# Side-chain swaps in a minibinder against a BMC domain-containing protein

The target is a BMC domain-containing protein from Hyphomicrobiales.

Target sequence: MVFIEVKSLGGINYLRAADVVAVQYVEPRKSTVVLGTGALIQCVEAAKDIAERVEAAVAATAAGLKG

Starting binder: SEEEVTFEWYVVDKDGKYFIRLKFKQISDDKISSVELTAEALSGASEKSKLFKELLESLKELLKKALKTAKSISDVKNEIVDLIIAAKKNDQ

Every structure and every effect on binding described here comes from computation, not from experiment.

## 1. Y10V and K88S

Relative to the starting baseline, this pair is predicted to weaken binding. In binder strand 1, V10 keeps the backbone hydrogen bond to target V23, but reaches only A51 of the helical patch (A47, K48, A51) that tyrosine covers. S88, in helix 2, still meets target V21, while binder S43 and V81 lose their contacts. Reduced coverage plausibly contributes, though neither swap is tested alone.

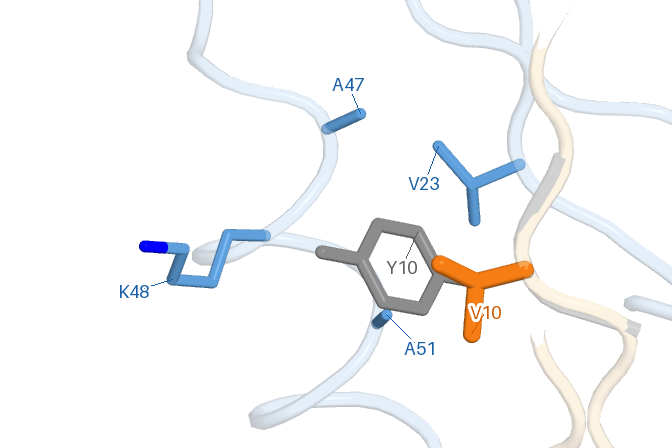
Y10V, with the old side chain gray, the new one orange, and target V23, A47, K48 and A51 blue. Throughout, dashed lines are the polar contacts of just the one model drawn; the text goes by what most predictions agree on, which may be fewer bonds.

## 2. V81L

Predicted affinity is lower. V81, in binder helix 2, rests against target V34, whereas leucine only grazes it here. Fit seems to matter more than added hydrophobic bulk.

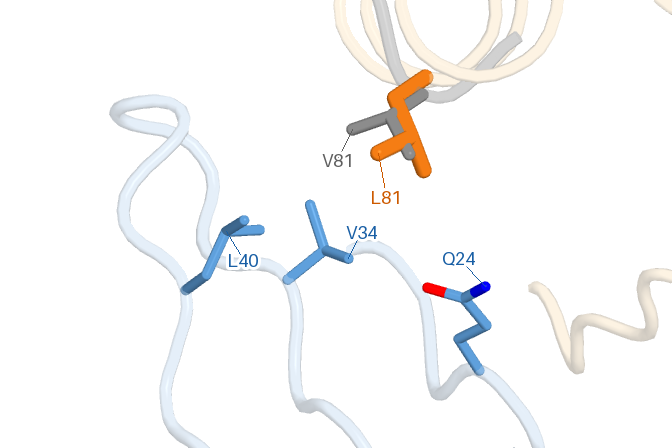
V81L near target Q24, V34 and L40.

## 3. V12L

This swap is predicted to be beneficial and enters the baseline. In strand 1, L12 retains the backbone hydrogen bond to target V21 and the contact with V54, and adds packing against V21 and A22. The longer side chain probably fills the space between the target's strand and helix better.

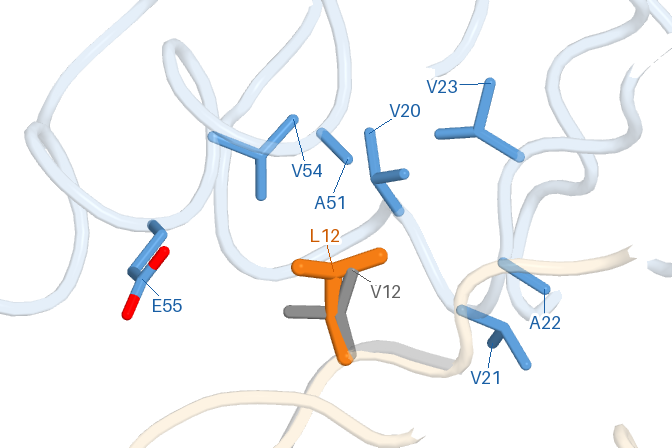
V12L among target V21, A22, A51 and V54.

## 4. V11W

Tryptophan is predicted to be strongly deleterious. Valine only brushes target V21 and A22. W11 presses against V21, but binder L12 loses its packing with both, and binder V81 leaves target V34. The large ring appears to gain its contact at its neighbors' expense.

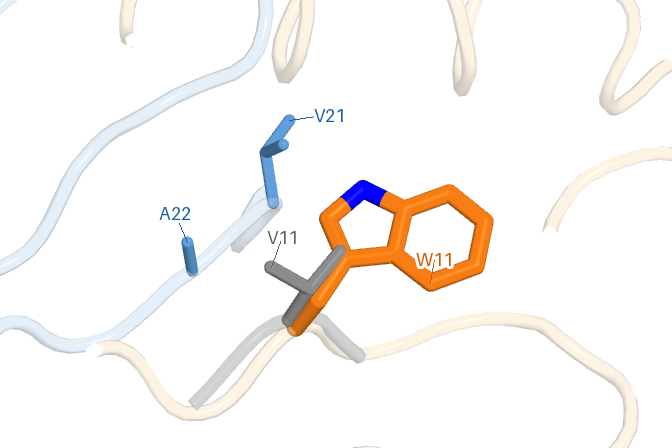
V11W beside target V21 and A22.

## 5. Y10P, S43G and I85T

Predicted affinity is far lower, and the candidate cannot be placed reliably on the target. Proline lacks the amide hydrogen used in strand pairing, so it may disrupt the bonding of Y10 to target V23. The other swaps remove the hydroxyl that bonds to target E55 and put a polar group where I85 meets target V34. Any of these could contribute.

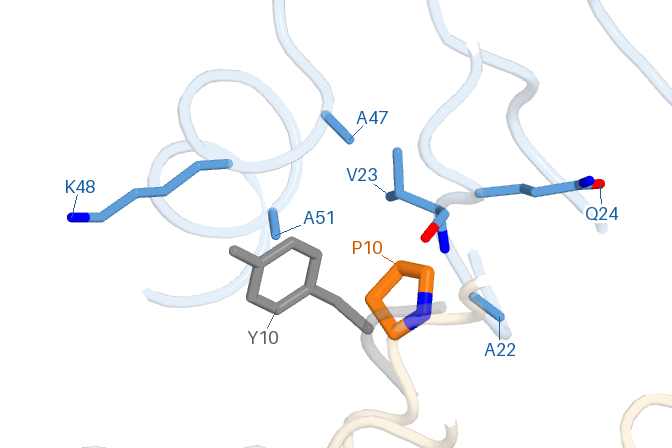
Y10P laid onto the baseline's pose, near target V23, A47, K48 and A51.

## 6. V11E, K77V and I85A

These swaps are predicted to weaken binding greatly. No trustworthy pose emerges, leaving only the old contacts as clues. A85 may be too short to reach target V34, E11 brings charge near nonpolar target V21 and A22, and V77 offers no polar side chain to target Q24.

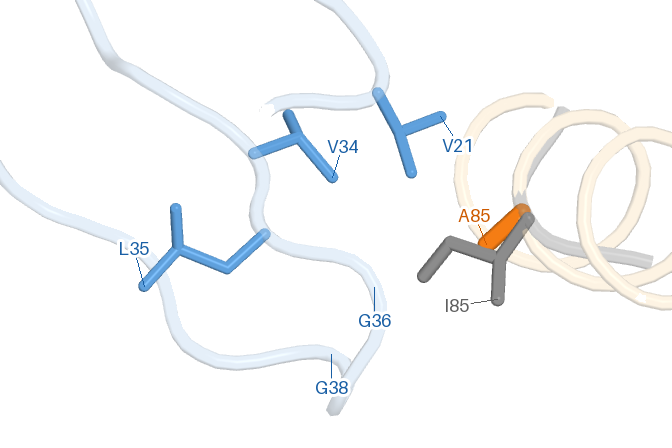
I85A laid onto the baseline's pose, near target V21, V34, G36 and G38.

## 7. Y10F and I84M

The pair is predicted to strengthen binding, and both swaps are kept. F10 makes the same contacts as tyrosine, and M84, like isoleucine, only skims target V21 and A22. The gains lie elsewhere in helix 2: K77 hydrogen-bonds to target Q24, and K88 to the backbone of target A18 and V20. These bonds may outweigh the packing lost between binder L12 and target V21.

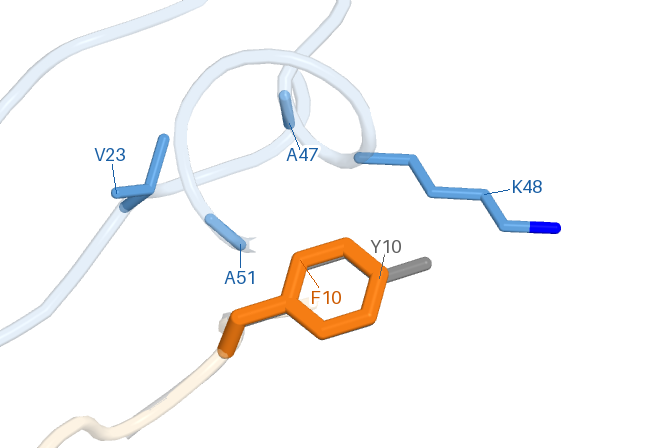
Y10F with target V23, A47, K48 and A51.

## 8. F10Y and N78A

This candidate is predicted to be neutral, so the baseline stands. Either ring covers target A47, K48 and A51, and binder position 78 has no lasting contact before or after. The hydroxyl seems unimportant, which hints that M84 contributes to the preceding gain.

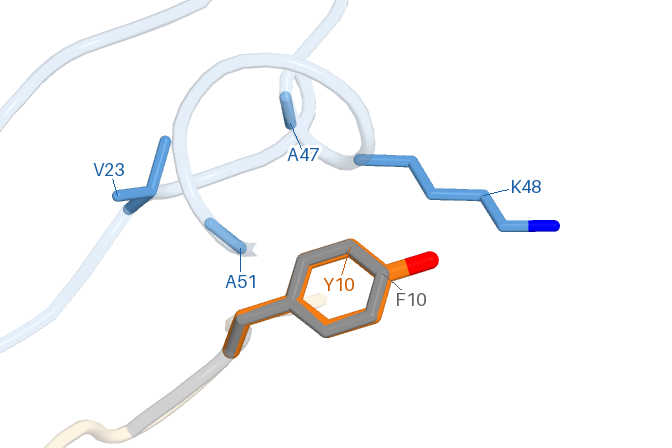
F10Y with target V23, A47, K48 and A51.

## 9. E79D

Predicted affinity is essentially unchanged, and E79 stays. Neither acid engages the target steadily from this helix 2 position, and the charge is conserved.

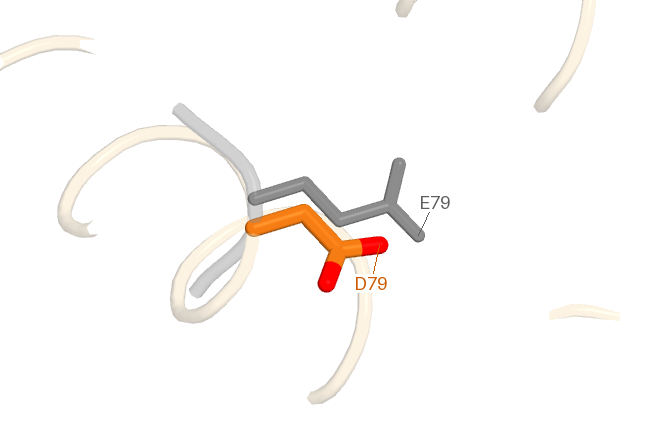
E79D, with no target residue close enough to draw.

## 10. V11I and K14R

The swaps are predicted to be neutral and are not kept. I11 remains marginal to target V21 and A22, as loop residue 14 does to target V58, while binder K88 loses its bond to target A18. Unlike tryptophan, isoleucine is compact and β-branched, which may explain why strand 1 tolerates it.

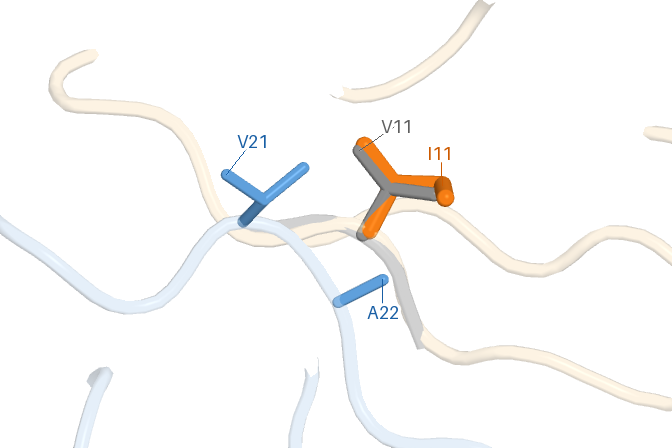
V11I beside target V21 and A22.

## 11. E8N, V81L and I85L

A large drop in affinity is predicted. N8 preserves the backbone bond to target Y25, and L81 here does contact target V34. L85, however, shifts from V34 to target G36 and G38, and binder K88 loses its bond to target V20. Helix 2 may sit less well with these leucines, although the lost charge at position 8 could also matter.

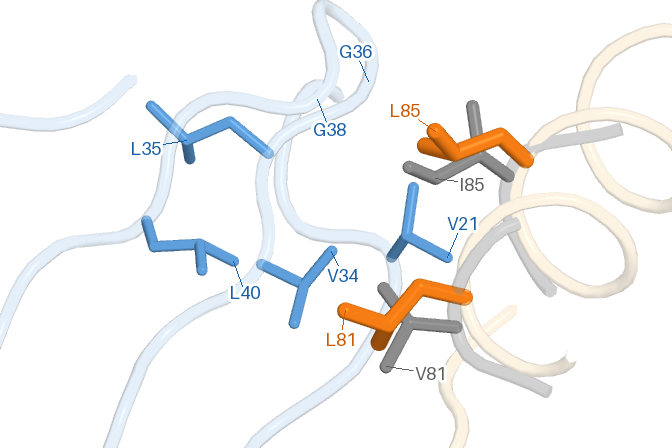
I85L and V81L near target V34, G36, G38 and L40.

## 12. K17M and K88R

Predicted affinity is higher, making this candidate the baseline. In strand 2, M17 gives up a salt bridge to target E55 but still lies against A51 and E55, which binder L12 now also contacts. R88 reproduces lysine's interactions with target A18, V20 and V21, while binder K77 loses its bond to Q24. Better packing along the target helix may compensate for the polar losses.

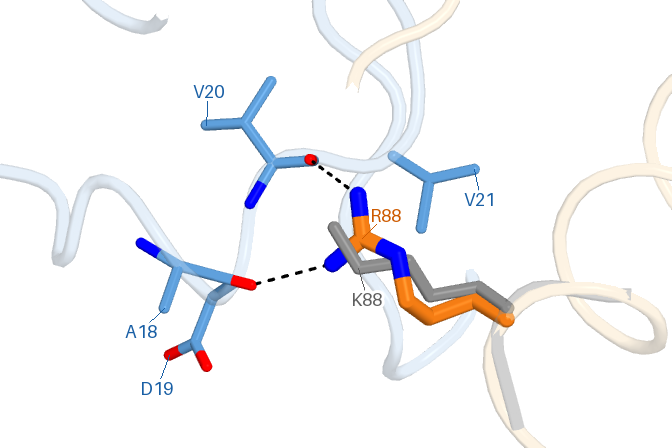
K88R with target A18, D19, V20 and V21.

## 13. D13W and K14M

Together these are predicted to be deleterious. The original residues, at the end of strand 1 and in the following loop, lightly touch target V58; their replacements make no persistent contact. So small a contact change does not clearly explain the result.

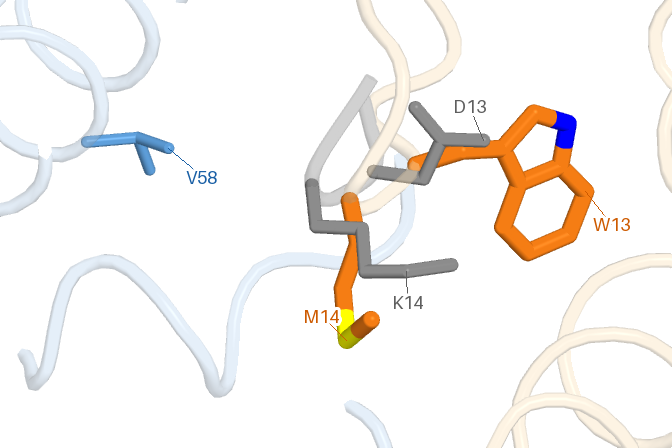
K14M and D13W near target V58.

## 14. A41P

The predicted effect is neutral, and A41 stays. Neither residue holds a target contact from strand 3. Binder K77 regains its bond to target Q24 without evident benefit.

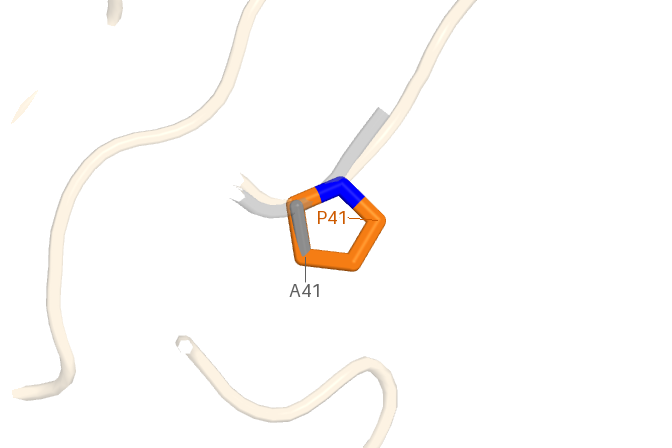
A41P, with no target residue near enough to show.

## 15. F10Y and L12Q

Binding is predicted to weaken. Y10 preserves the ring's contacts, but Q12 trades leucine's packing against target A51, V54 and E55 for hydrogen bonds to the backbone of target A17 and V20. Because F10Y appears harmless in candidate 8, the loss of a nonpolar side chain at 12 is the likelier cause.

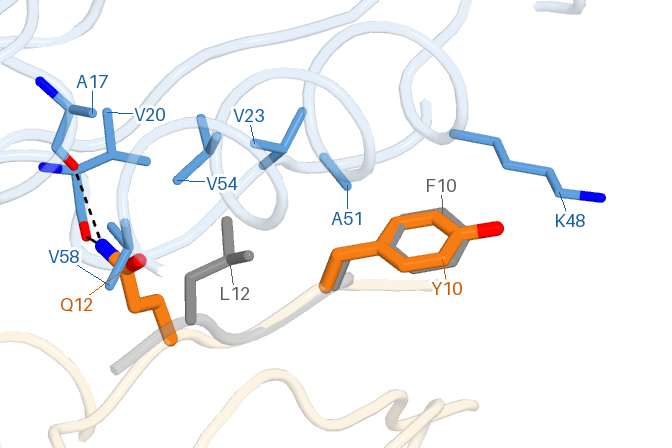
F10Y and L12Q among target A17, V20, V23, A51 and V54.

## 16. L12F, M17I and A87V

This combination has lower predicted affinity. F12 spreads across target V20, A22, V23, A51 and V54 but leaves E55. I17 keeps target E55 and loses A51, and binder position 87 remains out of steady contact. Broader contact need not mean better fit, though the responsible swap is not isolated.

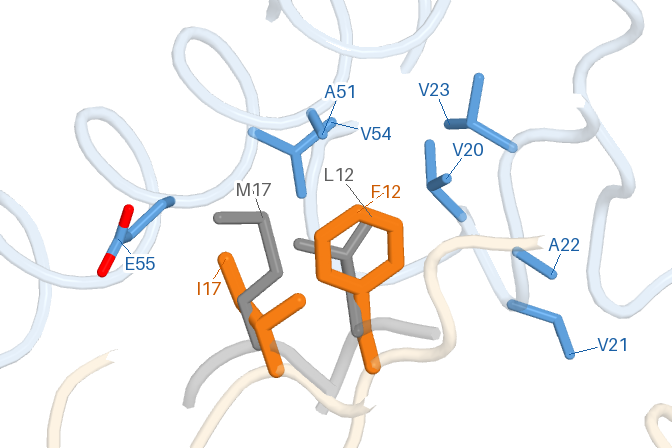
L12F and M17I among target V20, A22, V23, A51, V54 and E55.

## 17. F7K, S43A and K77N

These swaps are predicted to be beneficial and are all carried forward. N77 hydrogen-bonds to target Q24, which lysine only grazes in the baseline, while binder position 7 stays peripheral to it. A43 forfeits serine's bond to target E55. Binder W9 also gains a bond to Q24, and M17 reaches target E52. The bonding around Q24 is a plausible source of the shared gain.

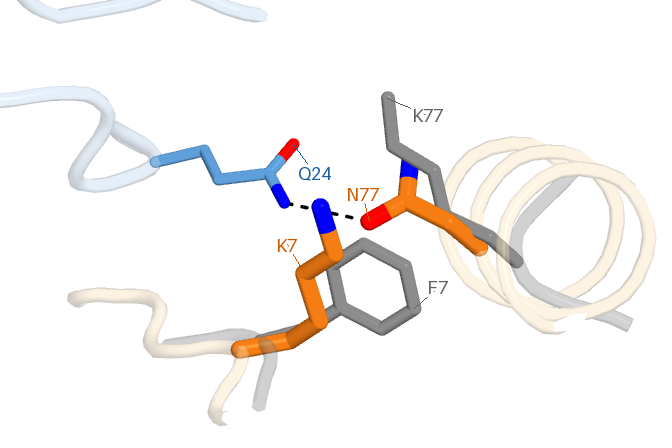
K77N and F7K around target Q24.

## What the target asks of a binder

Candidate 17 is the best design overall, with far higher predicted affinity than the start.

Final binder: SEEEVTKEWFVLDKDGMYFIRLKFKQISDDKISSVELTAEALAGASEKSKLFKELLESLKELLKKALKTAKSISDVNNEIVDLMIAARKNDQ

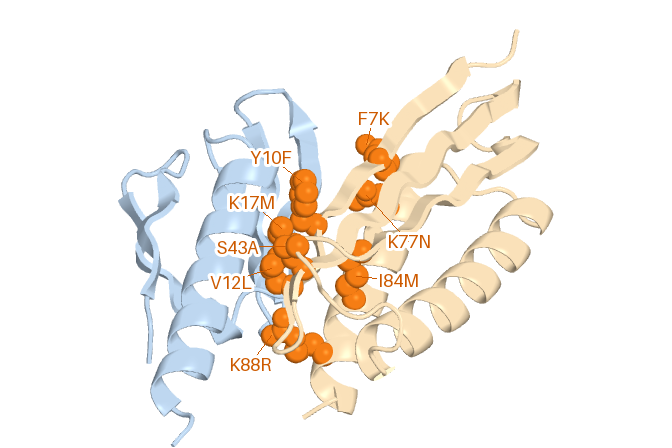
The final complex, with the target pale blue, the binder pale orange, and side chains that differ from the start as orange spheres.

The predictions favor a binder strand that pairs with the target's strand, joining E8, F10 and L12 to target Y25, V23 and V21 through backbone hydrogen bonds. Side chains then cover the target helix: an aromatic ring at binder position 10 over A47, K48 and A51, and leucine at 12 against A51, V54 and E55. Methionine at 17 extends this surface, and the salt bridge to E55 appears dispensable.

In binder helix 2, the favored designs keep β-branched V81 and I85 against target V34. Polar contacts flank them: N77, together with W9 from strand 1, bonds to target Q24, and a long basic residue at 88 reaches the backbone of target A18 and V20. Several of these preferences rest on combined swaps.

The predictions disfavor tryptophan at binder position 11 and leucine at 81. Less certainly, they argue against proline or a small residue at 10, glutamate at 11, glutamine or phenylalanine at 12, large nonpolar residues at 13 and 14, and replacing I85.